# A minibinder against a DUF4268 domain-containing protein

The binder covers a mostly helical surface of a DUF4268 domain-containing protein from a Flavobacteriales bacterium, where hydrophobic side chains lie among glutamates and aspartates. All structures and outcomes here are computed, so each verdict reflects a prediction and not a measured affinity.

Target sequence: MWSKEESRNRKMRFFTNFGIYMKKYIPEYGEKIRWVNYRTGVNDIKFKIECQKKISRVCIDIVHKDQSIREIFYEQFEEFKSILNQSMDEMVWIKKYRLDSGYYIARIYTELTGPSINSESDWGEIYCFIEKNLIALHEFWEVSQDIFRDLDN

Starting binder sequence: NAIREALRKTLVGIAIAIYMLAQKMRENMTKEEFKELKAIARYFVKKAKKVEKSGDIEELKKFLEEAKELKKKFEEELAKQ

Computed backbone of the complex, before any changes:
């Protein structure tokens, strides 16, 4: 098994190389897209990448502390479920997802099982999975984000 | 609030229609055409905010009629494909 330091260094290299891999995407108006730390423009909505042994995920996280507010955002994503299902790989929809910290979020995610961040020969396959789903998510967000911003008000 | 719900449902419908059109026309749509579709969506969001603040039923009716006309045009474009 890898040490904690070795695992951290491997994750750093993985995401640094992923950032380089994604440089082929140039934003329409010169705005730089932060694919690894995606800026949704809505404080309580995060697009997250999680990569672990044999599991990689692209996640929509609704992180507001108040459960009833999280449910409002979750229901808004459900209004878009048909186009998300059409453009993303199969998604799992969880209203109440418990983080390792003990805090609850809502999470909508797709995952790739088998390829591992611990195997550098698998990184290409993981990058393709993340790329496909992040581009689809970005294209969705370009047309829908203003509706979610109104929910914040 | 019934006004807020009607506005939100309409805005979601417009966003879905734009997305479907953009996806179907993918390689045949210029960047300027997609930018114009996004500007239309933003116009309707701004108009919805005004209607919500005023609570004016006549403004709501006008908003819903404009959105209905837009959706009809998008459906016609989708049918040509």
């Amino acid at each position: 098994m890898w040490s904690k330091e070795e695992s951290r260094n491997r994750k750093m290299r993985f995401f640094t190389n992923f950032g380089i891999y994604m440089k082929k995407y140039i934003p329409e108006y010169g705005e730089k897209i932060r694919w690894v730390n995606y800026r949704t423009g809505v404080n309580d909505i995060k697009f997250k990448i999680e990569c672990q042994k044999k599991i990689s995920r692209v996640c929509i996280d609704i992180v507001h502390k108040d459960q009833s507010i999280r449910e409002i955002f979750y229901e808004q994503f459900e209004e878009f479920k048909s186009i998300l299902n059409q453009s993303m790989d199969e998604m799992v929809w969880i209203k109440k997802y418990r983080l390792d910290s003990g805090y609850y979020i809502a999470r909508i995610y797709t995952e790739l099982t088998g390829p591992s961040i611990n195997s550098e020969s698998d990184w290409g396959e993981i990058y393709c999975f993340i790329e496909k789903n992040l581009i689809a998510l970005h294209e969705f967000w370009e047309v829908s984000q203003d509706i979610f911003r109104d929910l914040d008000n | 609030n019934a006004i807020r719900e009607a506005l939100r449902k309409t805005l979601v419908g417009i966003a879905i229609a734009i997305y479907m059109l953009a996806q179907k026309m993918r390689e045949n749509m210029t960047k300027e055409e997609f930018k114009e579709l996004k500007a239309i969506a933003r116009y309707f969001v701004k108009k919805a905010k005004k209607v919500e603040k005023s609570g004016d039923i006549e403004e709501l009716k006008k908003f819903l009629e404009e959105a209905k006309e837009l959706k009809k045009k998008f459906e016609e474009e989708l049918a040509k494909q």

The binder meets this surface with two helices and their connecting loop. Each variant adds one mutation to the working design, meaning the best binder so far.

## The first helix and the loop

Does mutating alanine 15 to arginine leave predicted binding unchanged? No, it falls sharply. Binder Ala15 rests against target Phe80, whereas the arginine variant cannot be placed reliably on the target. A long, charged side chain probably does not fit this hydrophobic spot.

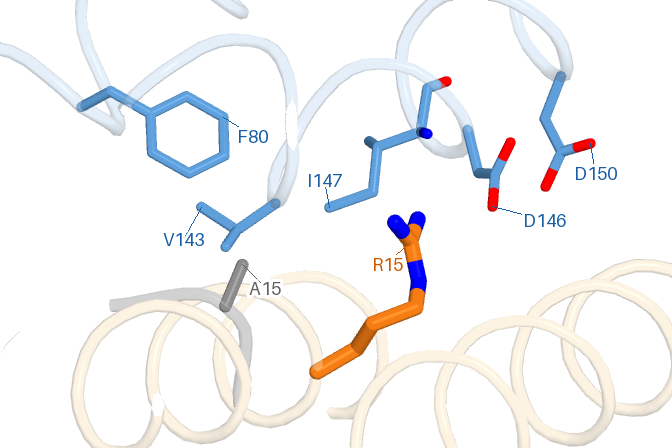
Alanine 15 (gray) to arginine (orange), overlaid on the earlier design's pose, with target Phe80, Val143 and Ile147 in blue. Only one of the repeated predictions is pictured each time, with dashes for its possible hydrogen bonds; the discussion ignores those that don't recur across predictions.

Is predicted binding gained or reduced by mutating arginine 8 to tryptophan? It is greatly reduced. Binder Arg8 lies against target Leu151, but with tryptophan no dependable arrangement of the complex emerges. The rigid ring may be harder to accommodate than a flexible, positive chain.

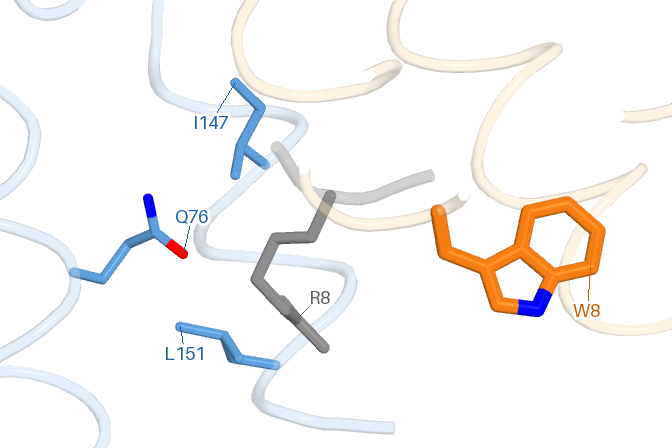
Arginine 8 to tryptophan, overlaid on the earlier design's pose, with target Gln76, Ile147 and Leu151.

For modelled binding, is the alanine 22 to arginine variant an upgrade or a downgrade? A large upgrade, and it becomes the working design. Binder Ala22 has no lasting contact with the target, while arginine forms salt bridges with target Glu28 and Glu142. Binder Ala15 also gains contact with target Val143. Arginine's length and charge seem to bring these acidic groups within reach.

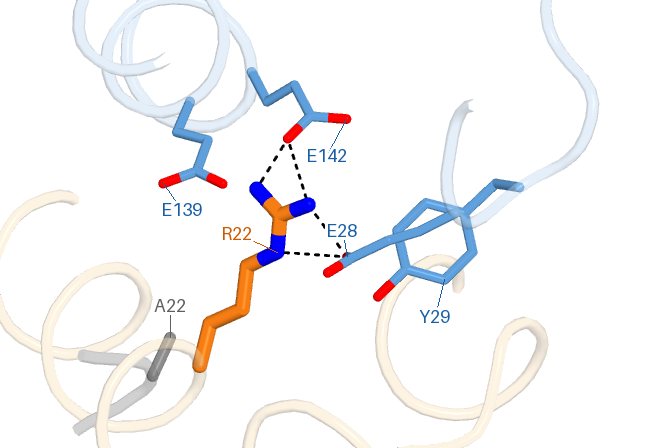
Alanine 22 to arginine, with target Glu28, Tyr29, Glu139 and Glu142.

Would mutating arginine 26 to glutamine be expected to mature affinity? No, predicted affinity erodes. From the binder's loop, Arg26 pairs with target Glu139. Glutamine, shorter and neutral, finds no steady partner, and binder Arg22 loses its bridge to target Glu28, suggesting that charge pairing matters in this region.

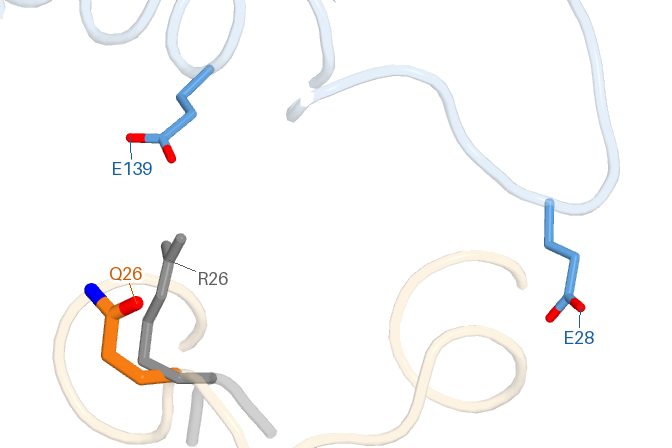
Arginine 26 to glutamine, with target Glu28 and Glu139.

## Around target Asp146 and Ile147

Does mutating leucine 11 to phenylalanine leave computed binding unchanged? No, it drops steeply. Both residues touch target Ile147 from the first helix, but with phenylalanine, binder Ala15 loses contact with target Val143. The larger ring may prop the helix away from the surface.

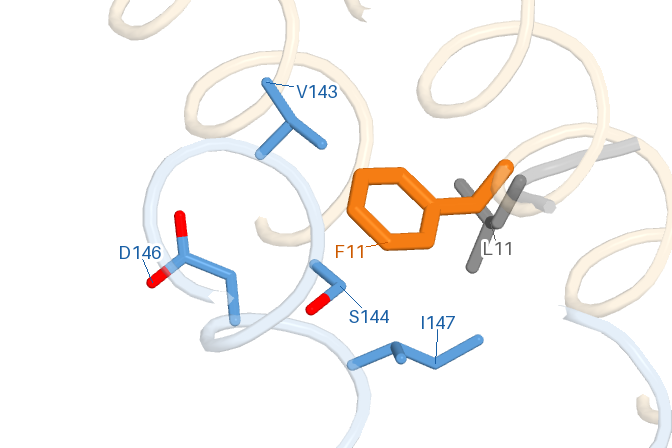
Leucine 11 to phenylalanine, with target Val143, Asp146 and Ile147.

Is modelled binding gained or reduced by mutating valine 45 to asparagine? Neither; it is about the same, and the working design keeps valine. Either side chain meets target Asp146 from the second helix, although the variant loses the contact between binder Val12 and target Glu79. This site appears to tolerate a small polar residue.

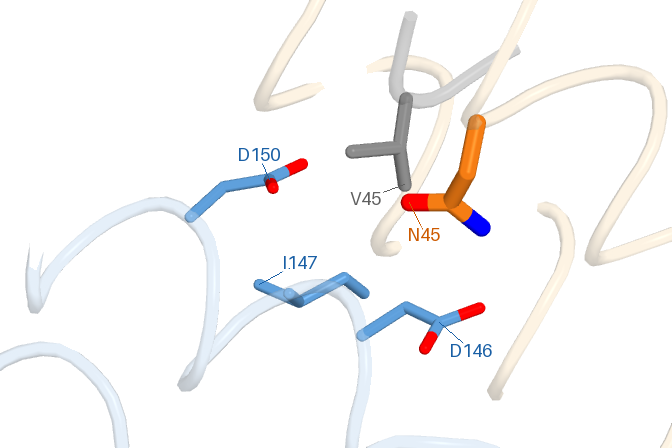
Valine 45 to asparagine, with target Asp146, Ile147 and Asp150.

## Around target Glu79 and Phe80

For predicted binding, is the valine 12 to alanine variant an upgrade or a downgrade? An upgrade, and it is carried forward in the working design. Alanine keeps valine's contacts with target Glu79 and Phe80, while binder Arg8 now lies against target Glu79 and binder Val45 against target Ile147. The smaller side chain plausibly lets the first helix settle closer.

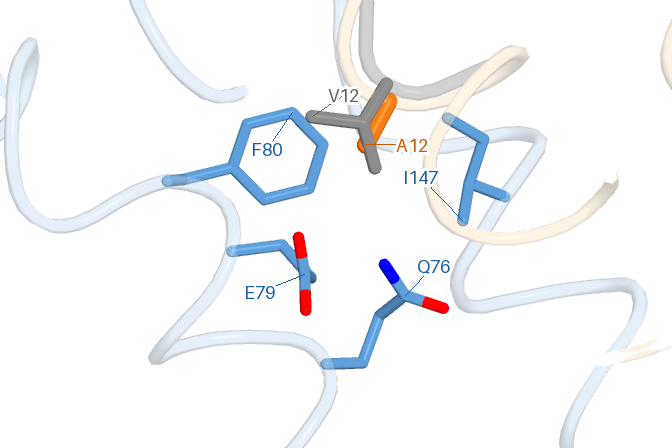
Valine 12 to alanine, with target Gln76, Glu79, Phe80 and Ile147.

Would mutating the new alanine 12 to tryptophan be predicted to mature affinity? No, computed affinity erodes severely. Tryptophan adds target Gln76 and Ile147 to alanine's contacts, and binder Tyr19 gains a hydrogen bond to target Ser87. However, binder Arg8 loses its contacts with target Gln76 and Glu79, including the salt bridge to the latter. Bulk here seems to displace a useful neighbour, so touching more of the target need not help.

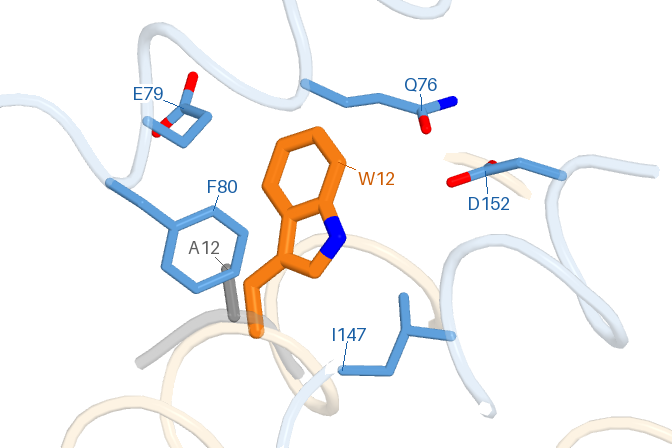
Alanine 12 to tryptophan, with target Gln76, Glu79, Phe80 and Ile147.

Does mutating isoleucine 16 to asparagine leave modelled binding unchanged? No, it goes down. Asparagine still touches target Phe80 and Ile83 from the first helix and adds a hydrogen bond to the backbone of target Glu79, but binder Ala15 parts from target Val143. The new bond probably does not repay the cost of placing a polar amide against hydrophobic residues.

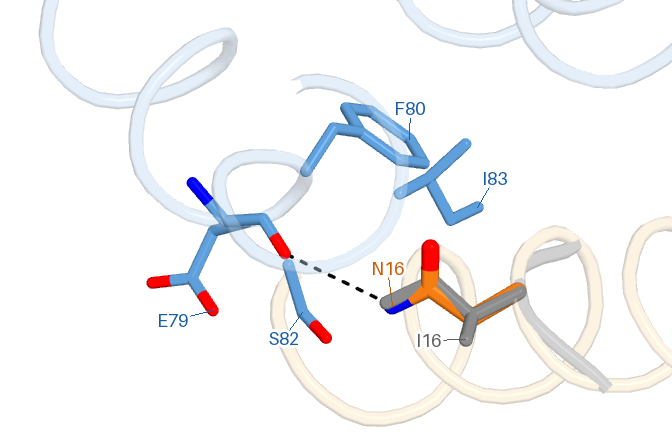
Isoleucine 16 to asparagine, with target Glu79, Phe80 and Ile83.

## The second helix

Is computed binding gained or reduced by mutating lysine 38 to tyrosine? It is much reduced. Binder Lys38 lies along target Glu142 and forms a salt bridge with it, whereas tyrosine touches target Val143 and hydrogen-bonds to target Asp146. Among other shifts, binder Arg22 picks up a bridge to target Glu142, while binder Lys9 loses its bridge to target Glu79 and binder Lys31 its packing against target Tyr29. The new contacts apparently cannot replace the old arrangement.

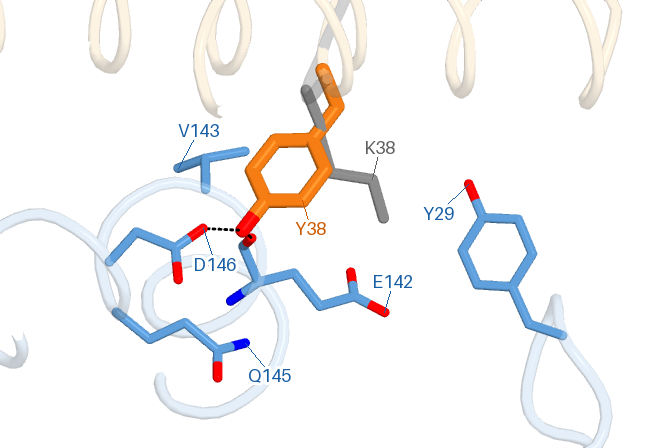
Lysine 38 to tyrosine, with target Tyr29, Glu142, Val143 and Asp146.

For predicted binding, is the arginine 42 to tyrosine variant an upgrade or a downgrade? A downgrade. Tyrosine stays against target Asp146 but lacks arginine's salt bridge to it, and binder Arg8 no longer rests on target Glu79. The missing positive charge is the likely cause.

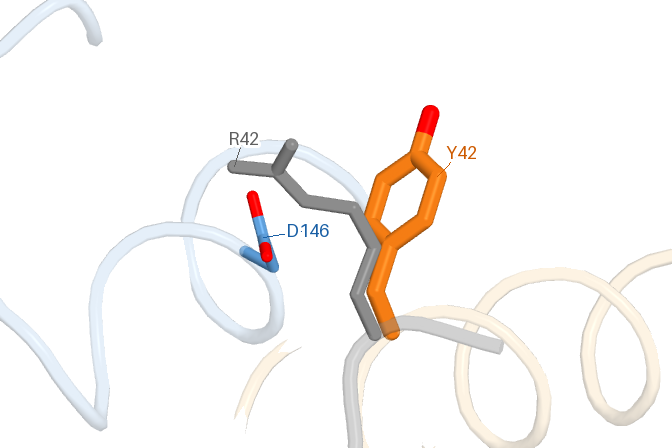
Arginine 42 to tyrosine, with target Asp146.

Would mutating lysine 35 to arginine be expected to mature affinity? No, predicted affinity stays essentially flat, and lysine is kept. Both side chains lean on target Tyr29, which seems equally suited to either long, positive residue.

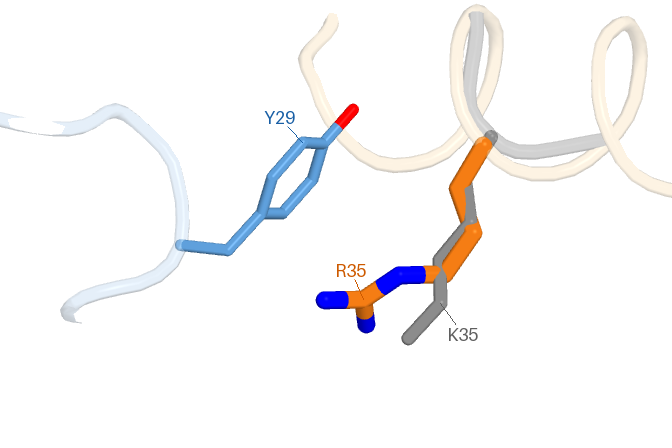
Lysine 35 to arginine, with target Tyr29.

## Along the target helix from Glu139 to Ile147

Does mutating tyrosine 19 to arginine leave predicted binding unchanged? No, it falls a long way. From the first helix, binder Tyr19 nestles among target Ile83, Glu139, Phe140 and Val143, while the arginine variant yields no trustworthy bound structure. This largely hydrophobic site probably suits a ring better than a charge, despite the nearby glutamate.

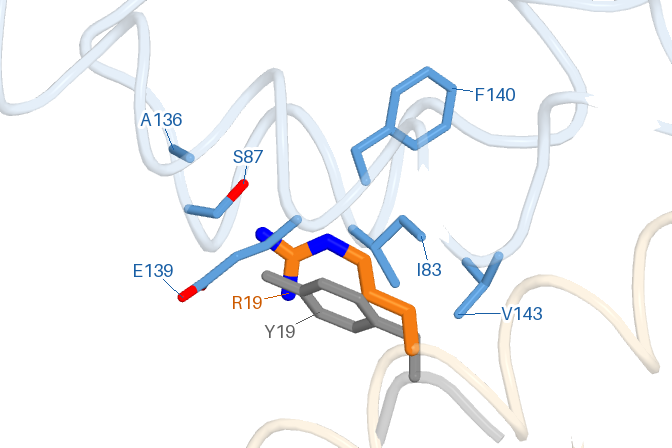
Tyrosine 19 to arginine, overlaid on the earlier design's pose, with target Ile83, Glu139, Phe140 and Val143.

Is modelled binding gained or reduced by mutating arginine 42 to phenylalanine? It is reduced. Like tyrosine, phenylalanine touches target Asp146 without a salt bridge, and binder Arg8 again loses its packing against target Glu79. That both rings fare alike supports a role for charge here.

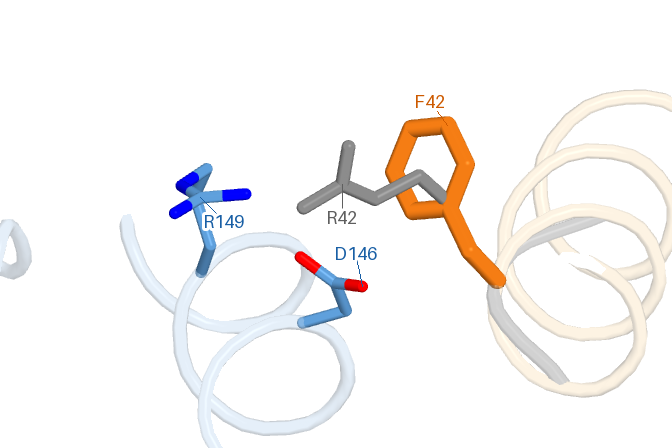
Arginine 42 to phenylalanine, with target Asp146 and Arg149.

For computed binding, is the leucine 11 to isoleucine variant an upgrade or a downgrade? Neither; it is a sideways move, so leucine stays. In the working design, binder Leu11 only grazes target Ile147, and isoleucine makes fuller contact. The backbone of binder Thr30 gains a hydrogen bond to target Tyr29, while binder Val45 loses contact with target Asp146. These shifts may offset one another.

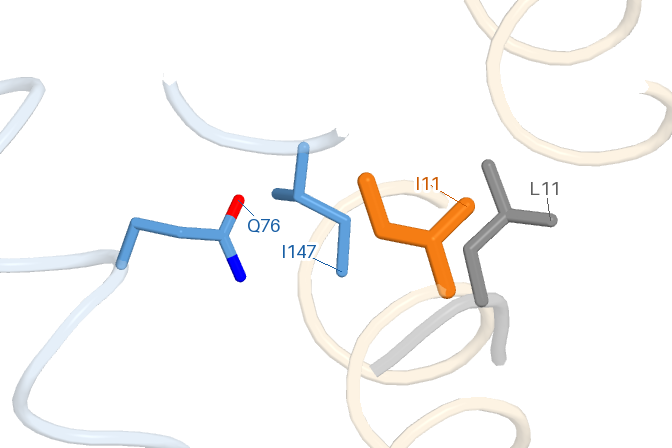
Leucine 11 to isoleucine, with target Gln76 and Ile147.

Would mutating leucine 11 to threonine be predicted to mature affinity? No, modelled affinity stays about level, and the mutation is not kept. Threonine also meets target Ile147 more fully, and binder Val45 again leaves target Asp146. Given the phenylalanine result, this position seems more sensitive to bulk than to polarity.

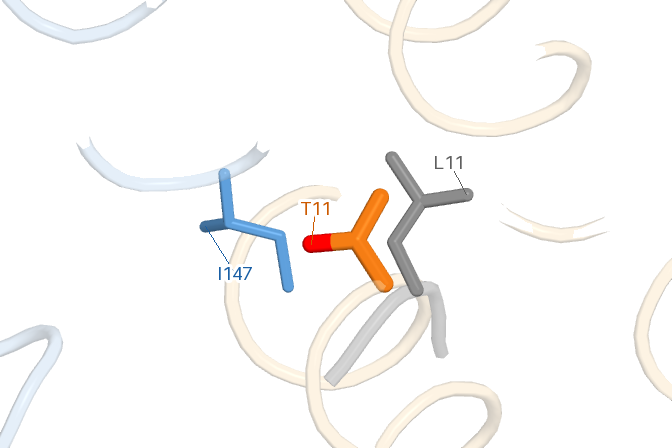
Leucine 11 to threonine, with target Ile147.

## The whole interface

The best design carries alanine 22 to arginine and valine 12 to alanine. Its predicted binding is far better than that of the starting binder, and its interface is modelled with confidence.

Final binder sequence: NAIREALRKTLAGIAIAIYMLRQKMRENMTKEEFKELKAIARYFVKKAKKVEKSGDIEELKKFLEEAKELKKKFEEELAKQ

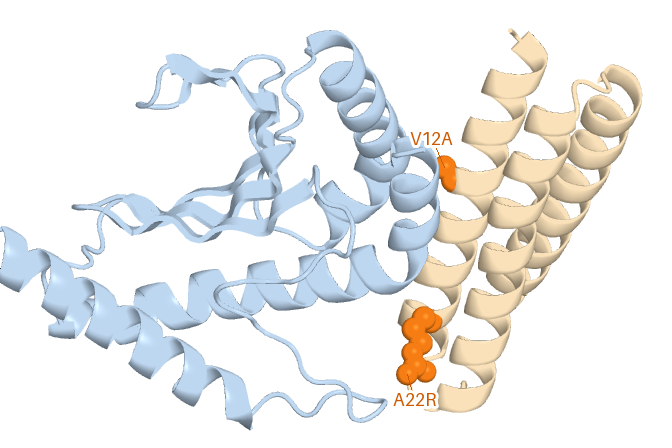
The final complex, with the target pale blue, the binder pale orange and the mutated side chains, Ala12 and Arg22, as orange spheres.

The predictions favor a close-fitting hydrophobic face on the binder's first helix. Small residues suit positions 12 and 15, against target Phe80. Binder Ile16 supplies a nonpolar side chain for target Phe80 and Ile83, and binder Tyr19 supplies a ring for target Ile83, Phe140 and Val143.

Around that face, they favor long, positive side chains. Binder Arg8, Arg22, Arg26, Lys38 and Arg42 pair with target Glu79, Glu28, Glu139, Glu142 and Asp146, respectively. There is latitude for isoleucine or threonine at binder position 11, arginine at 35 and asparagine at 45.

They disfavor bulky rings at binder positions 11 and 12, arginine at 15 or 19, asparagine at 16, and trading the salt-bridging side chains for neutral ones.